# Editing a nanobody against a phage gp6-like head-tail connector protein

The target was a phage gp6-like head-tail connector protein from Gammaproteobacteria.

Target sequence: MSDYITLDLAKSHLRVLHARDDSYIELLIKAALKAVRNYIDRDFAEVQLKWGVPSDVLPEDLIFAALLIIGDMYQNRAAQTDAALFINIACERLMGPYVKKGVK

Starting nanobody, numbered sequentially along the chain: QGQLVESGGGLVQPGGSLRLSCADAGSSFPISTMAWYRQAPGKERELVARITVALKTKYADFVKGRFTISRDNAKSTLYLQMNSLKPEDTAMYYCARQSYTGLGGRAYWGQGTRVTVSA

Backbone model:
Amino acid sequence: MSDYITLDLAKSHLRVLHARDDSYIELLIKAALKAVRNYIDRDFAEVQLKWGVPSDVLPEDLIFAALLIIGDMYQNRAAQTDAALFINIACERLMGPYVKKGVK
Amino acid sequence: QGQLVESGGGLVQPGGSLRLSCADAGSSFPISTMAWYRQAPGKERELVARITVALKTKYADFVKGRFTISRDNAKSTLYLQMNSLKPEDTAMYYCARQSYTGLGGRAYWGQGTRVTVSA
């Protein structure tokens, strides 16, 4: 279930025009959002409360970080649940403000 | 810094329709929450409709199914289809981009487009 990133948004980011990978991309969306959540060590509900964001919205930097992770996983065909290997400086800068103190 | 330009307002009879457009030159349109607000003379600005990047929508109670918010990320354009217009809908209509980042929430406003509903 894509509460924050639609299949169409992910496909637009990936520049994918066909439907052959739709189910795979749906799995990547779930995996990328989980990777973001795990990196910041906060539930998205906590982010929404602490940053004053509506409950159906995720901050833009976290959405973009998830899209970057989707891009890396799709291009490399890596395991859907192991996005930590592809976190780069851009992702770290995007997620950094939300990271729970004490762990990166 | 976003530039929001509304268009499509005008004079229309009760029961008529208008389609408002809002072009956003900013690069964050595809991942931003977008909204329409309105302000009638002597009244406070009020939310009309809002749409998230996941296409989740919220409408003010006064809309009652008459308006539809939509977005086209490829054209960086926000729309408001207004049907069954009433004199009470007369107002300046504003496009807003509601941005949430680690630096906090910000709203970016257009200049507005006027909608007048009268016989």

None of these binders was made or assayed, so every structure and outcome is a prediction.

## Mutant 1: S99Y

S99Y ranked far worse than the starting design, which remained the reference, meaning the best design so far. In the binder's CDR3 loop, Ser99 had hydrogen-bonded to target Glu60, whereas the mutant had no reliable pose. Tyrosine also carries a hydroxyl, but probably held it too far out to replace serine's.

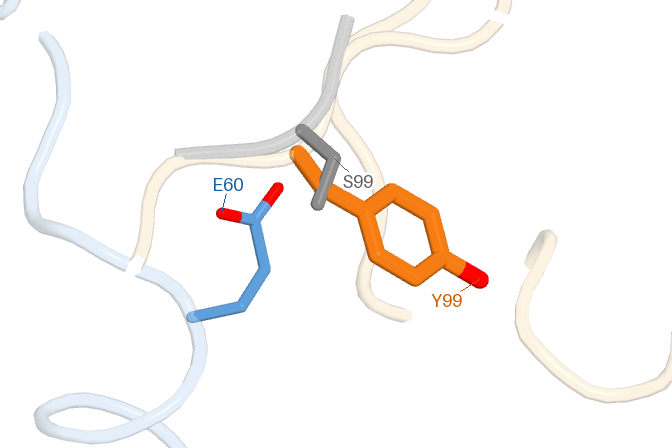
S99Y beside target Glu60, with the old side chain gray, the new one orange and target residues blue. Each close-up shows one of several predicted models, with close polar atoms joined by dashes; the text goes by what most predictions agree on, which may be fewer bonds.

## Mutant 2: T101G

T101G was predicted to bind worse. Binder Thr101, in CDR3, had only grazed target Trp51, Pro59, Glu60, Asp61 and Tyr98, yet glycine left the pose uncertain. Such light contacts did not readily explain the loss; threonine may have helped shape the loop.

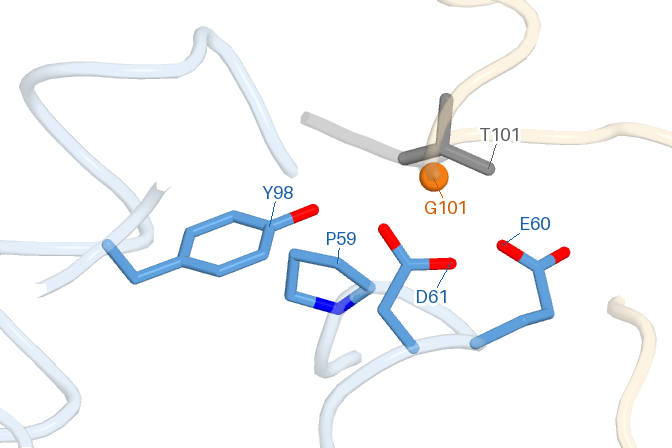
T101G with target Pro59, Glu60, Asp61 and Tyr98.

## Mutant 3: S99I

With S99I, the modelled interface deteriorated sharply, and the binder could not be placed with confidence. Isoleucine's branched hydrocarbon side chain cannot donate a hydrogen bond, which probably made it a poor neighbour for target Glu60.

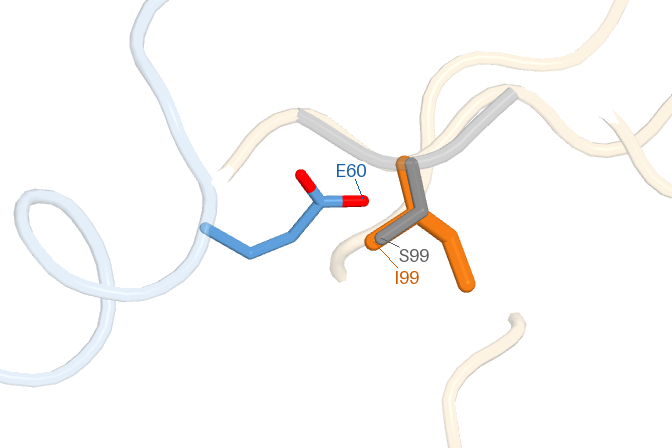
S99I beside target Glu60.

## Mutant 4: S99G

S99G ranked worse than the reference and gave no dependable pose. Glycine adds no bulk, so crowding alone could not explain the losses at this position. The missing hydrogen bond to target Glu60 was a plausible common cause.

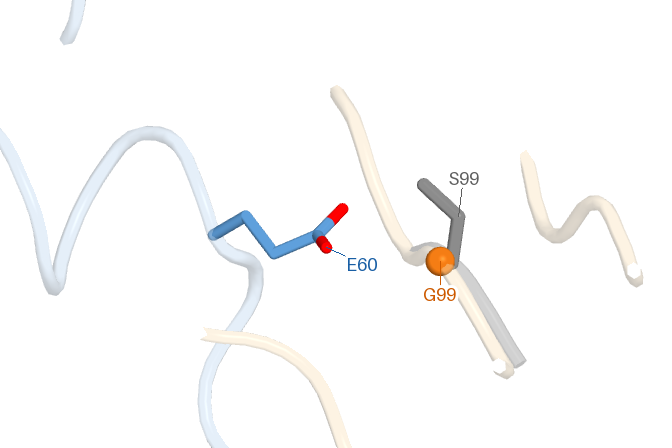
S99G beside target Glu60.

## Mutant 5: Y100I

Y100I was predicted to bind far worse. Binder Tyr100, in CDR3, had rested against target Val53, Pro54, Val57 and Pro59, with a backbone-to-backbone hydrogen bond to target Glu60. No convincing pose emerged for isoleucine, which perhaps could not cover this nonpolar patch as a broad ring did.

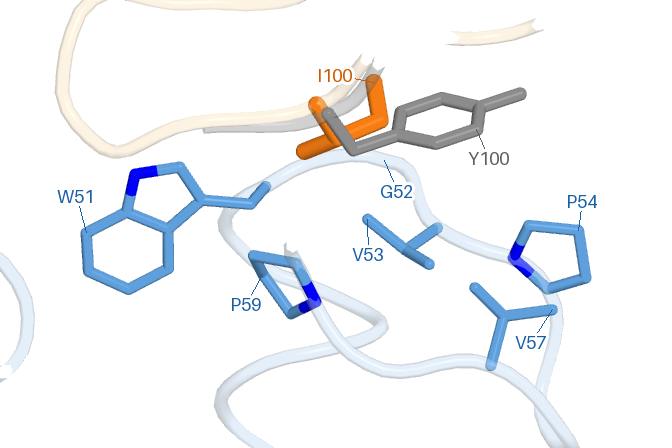
Y100I with target Val53, Pro54, Val57 and Pro59.

## Mutant 6: I31N+S99L

The pair I31N+S99L ranked far worse, with its placement unresolved. Binder Ile31, in CDR1, had lain against target Glu60 and Ile63. Asparagine made that position polar, while leucine removed the binder's Ser99 hydroxyl, so either edit could have hurt.

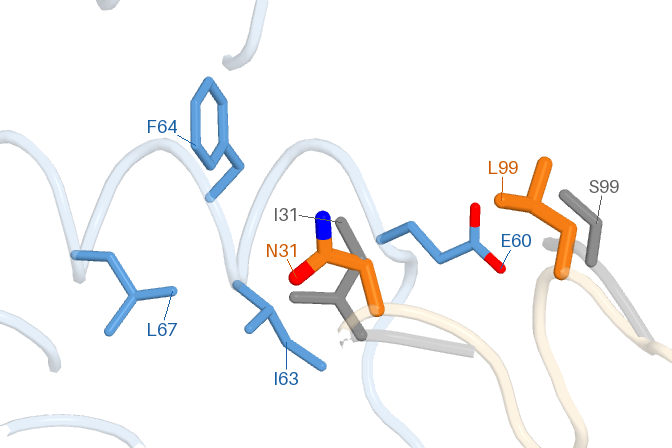
I31N+S99L laid onto the earlier design's pose, with target Glu60, Ile63, Phe64 and Leu67.

## Mutant 7: Y100A

The modelled interface deteriorated greatly with Y100A, and no trustworthy pose remained. Alanine retains the backbone groups that had bonded to target Glu60, which suggested that the tyrosine side chain itself mattered.

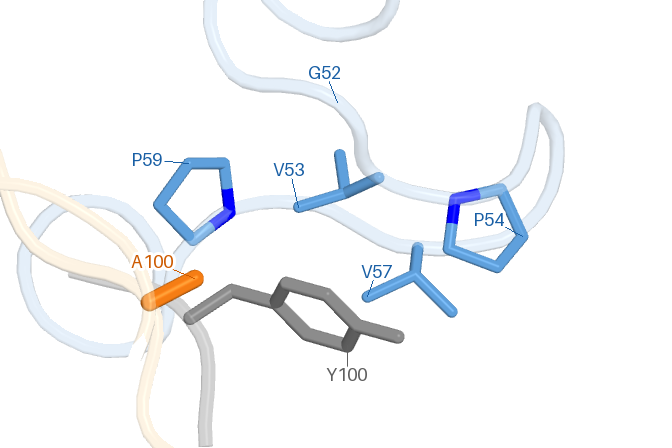
Y100A with target Val53, Pro54, Val57 and Pro59.

## Mutant 8: T33V+A54Y

T33V+A54Y ranked far worse. Binder Thr33, in CDR1, had brushed target Val57, and binder Ala54, in CDR2, had sat against target Tyr4. A ring may not have fitted where a methyl group had, but the pose was uncertain and neither edit was tried alone.

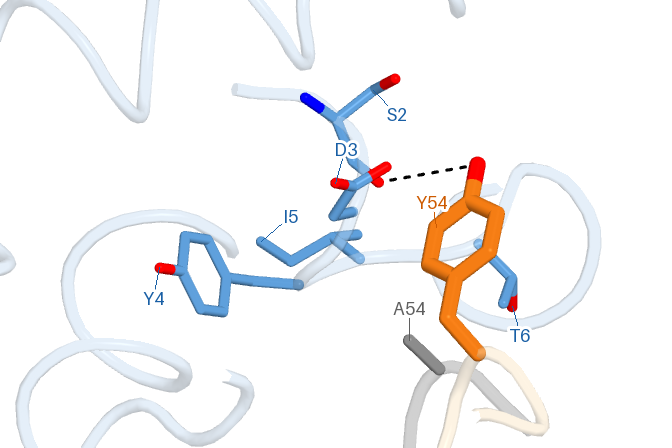
A54Y with target Asp3, Tyr4, Ile5 and Thr6.

## Mutant 9: T101H

Predicted binding was worse with T101H. The faint contacts of binder Thr101 gave way to an ill-defined pose. Both a smaller and a larger residue had now lost ground, suggesting that threonine's compact, branched shape suited the loop.

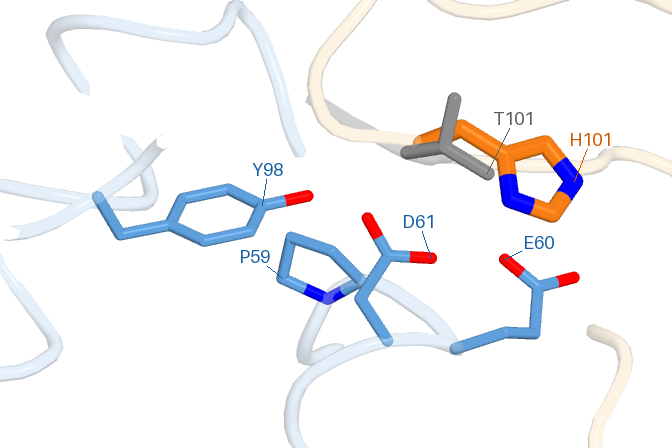
T101H with target Pro59, Glu60, Asp61 and Tyr98.

## Mutant 10: R50Y+S99N

R50Y+S99N was predicted to bind far worse and could not be reliably positioned. Binder Arg50, in CDR2, had formed a salt bridge with target Asp56, which neutral tyrosine cannot reproduce. The serine partner of target Glu60 changed too, leaving the cost of each edit unknown.

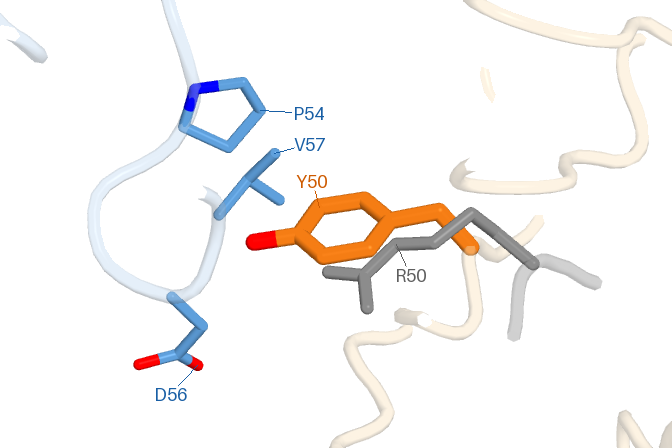
R50Y with target Pro54, Asp56 and Val57.

## Mutant 11: Y100L

Y100L ranked far worse, without a settled pose. Like isoleucine, leucine offered a greasy side chain to the target's valines and prolines, so hydrophobicity alone seemed unable to replace the tyrosine ring.

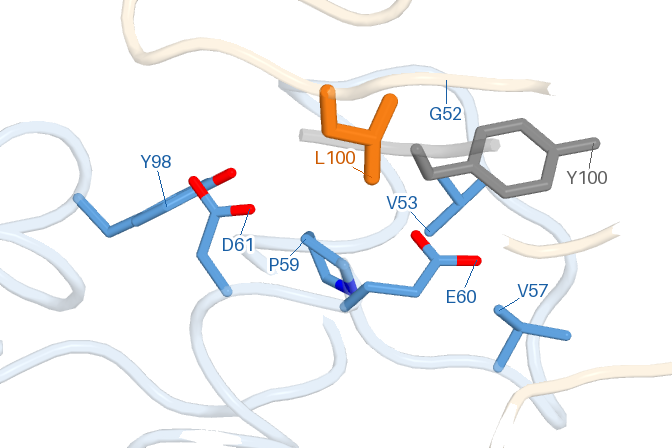
Y100L with target Val53, Val57, Pro59 and Glu60.

## Mutant 12: T101G+R106K

With T101G+R106K, the modelled interface deteriorated and the pose became doubtful. Binder Arg106, in CDR3, had made no consistent target contact. T101G had already ranked worse alone, and exchanging one positive side chain for another did not rescue it.

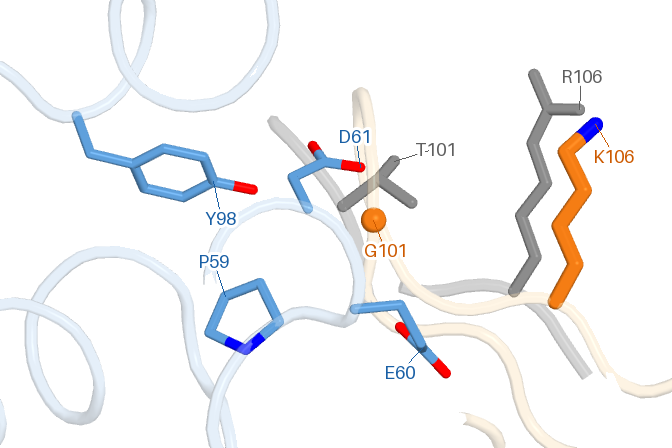
T101G+R106K with target Pro59, Glu60, Asp61 and Tyr98.

## Mutant 13: Y100K

Y100K was predicted to bind worse. A flexible, charged chain replaced the ring that had covered the target's nonpolar patch. With no secure pose, contacts could not explain why lysine cost less than isoleucine, leucine or alanine.

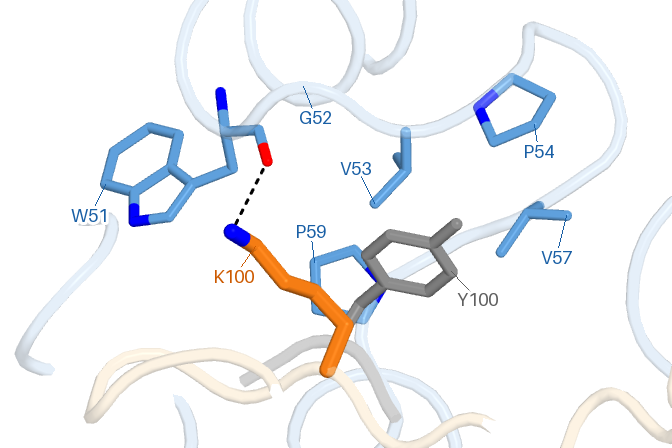
Y100K with target Val53, Pro54, Val57 and Pro59.

## Mutant 14: T52Y+L55N

T52Y+L55N ranked far worse. In CDR2, binder Thr52 had lightly touched target Asp56 and Val57, and binder Leu55 had skimmed target Thr6. Added bulk or an altered loop shape might have been responsible, but the mutant's uncertain placement left the cause open.

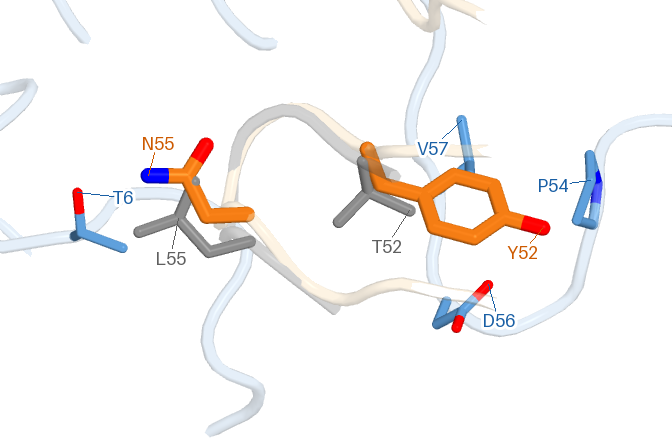
T52Y+L55N with target Thr6, Pro54, Asp56 and Val57.

## Mutant 15: P30V+G102L

The modelled interface deteriorated with P30V+G102L, which yielded no clear pose. Binder Pro30, in CDR1, had scarcely reached target Leu9, while binder Gly102, in CDR3, had made backbone hydrogen bonds to target Asp61 and Tyr98. Replacing proline or glycine changes backbone preferences, so either loop may have been disturbed.

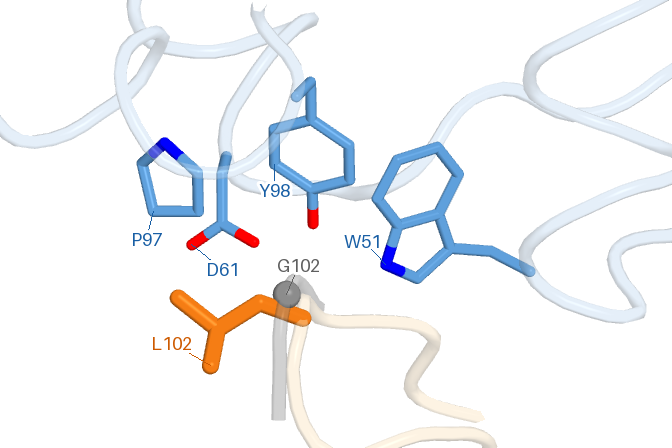
G102L with target Trp51, Asp61, Pro97 and Tyr98.

## Mutant 16: A54T+Y100G

A54T+Y100G ranked far worse, so the starting design was still the reference. The edits enlarged the binder residue beside target Tyr4 and removed the binder's Tyr100 ring, leaving no credible pose. Earlier mutants suggested that losing the ring was enough, although A54T could have contributed.

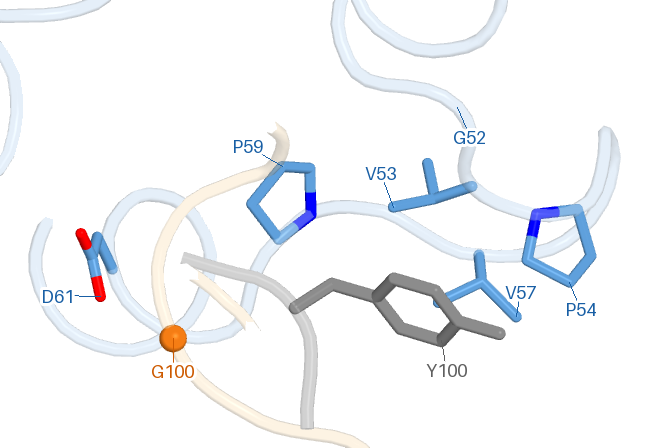
Y100G with target Val53, Pro54, Val57 and Pro59.

## Mutant 17: F29L+I31L

F29L+I31L was predicted to bind better and became the reference. In CDR1, binder Phe29 had lacked a stable target contact, whereas Leu29 lay against target Phe64. Binder Leu31 kept isoleucine's contacts with target Glu60 and Ile63 and also reached target Leu9 and Phe64.

Both positions stayed hydrophobic, so the gain probably came from shape. Leucine branches farther from the backbone than isoleucine and is smaller than phenylalanine, which may have let the loop settle onto this largely nonpolar helical surface. Neither edit could be credited alone.

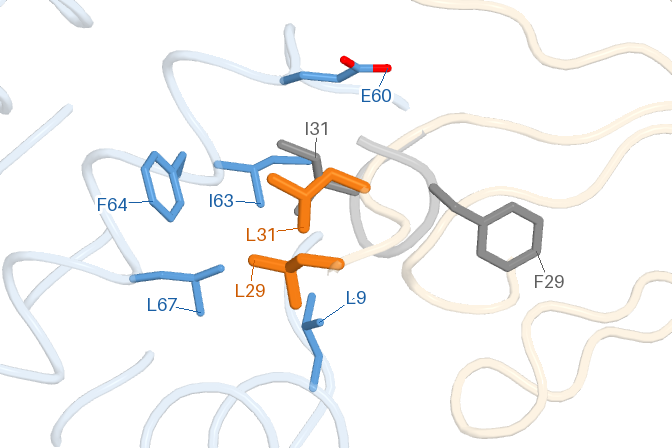
F29L+I31L with target Leu9, Glu60, Ile63 and Phe64.

## Mutant 18: L31H+T101K

L31H+T101K ranked far worse than the new reference and was not carried forward. Histidine put a polar ring where binder Leu31 had met target Leu9, Ile63 and Phe64, and lysine replaced the already sensitive binder Thr101. Any attraction to nearby target Glu60 and Asp61 apparently did not compensate, though the pose was too uncertain to interpret.

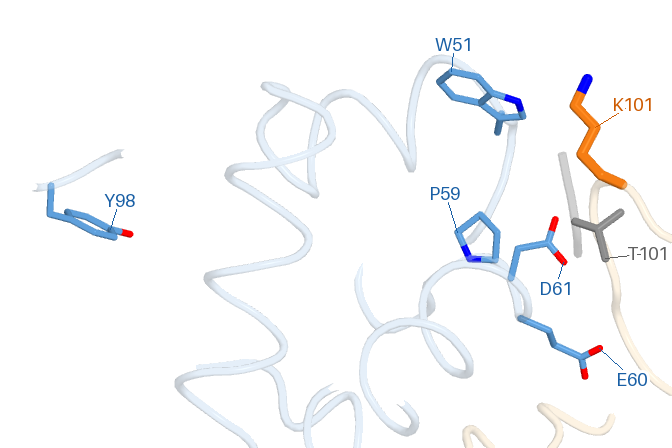
T101K with target Trp51, Pro59, Glu60, Asp61 and Tyr98.

## Mutant 19: G102N

The modelled interface improved with G102N, which joined F29L+I31L in the reference. Binder Asn102 preserved the backbone hydrogen bonds to target Asp61 and Tyr98 and added packing against target Pro97 and Tyr98. Binder Tyr100 also gained a further backbone hydrogen bond to target Glu60. Asparagine may have filled space that glycine left empty and helped seat CDR3.

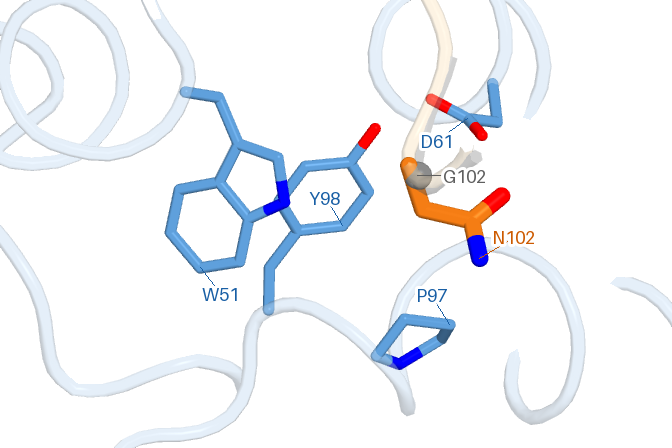
G102N with target Trp51, Asp61, Pro97 and Tyr98.

## The final design and what this target wants

The best design overall carried F29L+I31L+G102N. It ranked far better than the start, and its interface was predicted with moderate confidence.

Final sequence: QGQLVESGGGLVQPGGSLRLSCADAGSSLPLSTMAWYRQAPGKERELVARITVALKTKYADFVKGRFTISRDNAKSTLYLQMNSLKPEDTAMYYCARQSYTNLGGRAYWGQGTRVTVSA

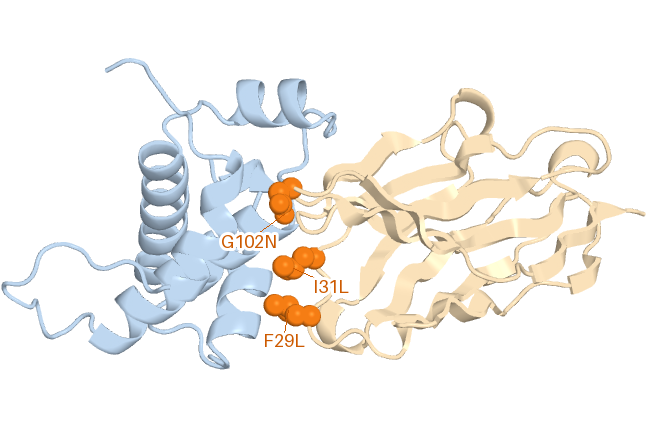
The final complex, with the target pale blue, the binder pale orange and the side chains changed by F29L+I31L+G102N as orange spheres.

In the binder's CDR3, the predictions favored a small hydroxyl side chain at position 99 for target Glu60, tyrosine at 100 for the patch around target Val53 and Pro54, and threonine at 101. At binder position 102, they favored asparagine, which added packing while keeping the backbone bonds. In CDR1, they favored leucines together at 29 and 31, covering target Leu9, Ile63 and Phe64.

In CDR2, binder Arg50 and Lys56 retained salt bridges to target Asp56 and Asp3, and the compact binder residues Thr52, Val53 and Ala54 met target Val57, Leu9 and Tyr4, respectively. Support for these choices was weaker, since none was edited alone.

The predictions disfavored every replacement tried at binder positions 99 to 101. Less conclusively, because the edits came in pairs, they also disfavored polar residues at binder position 31 and bulky tyrosines at 50, 52 or 54.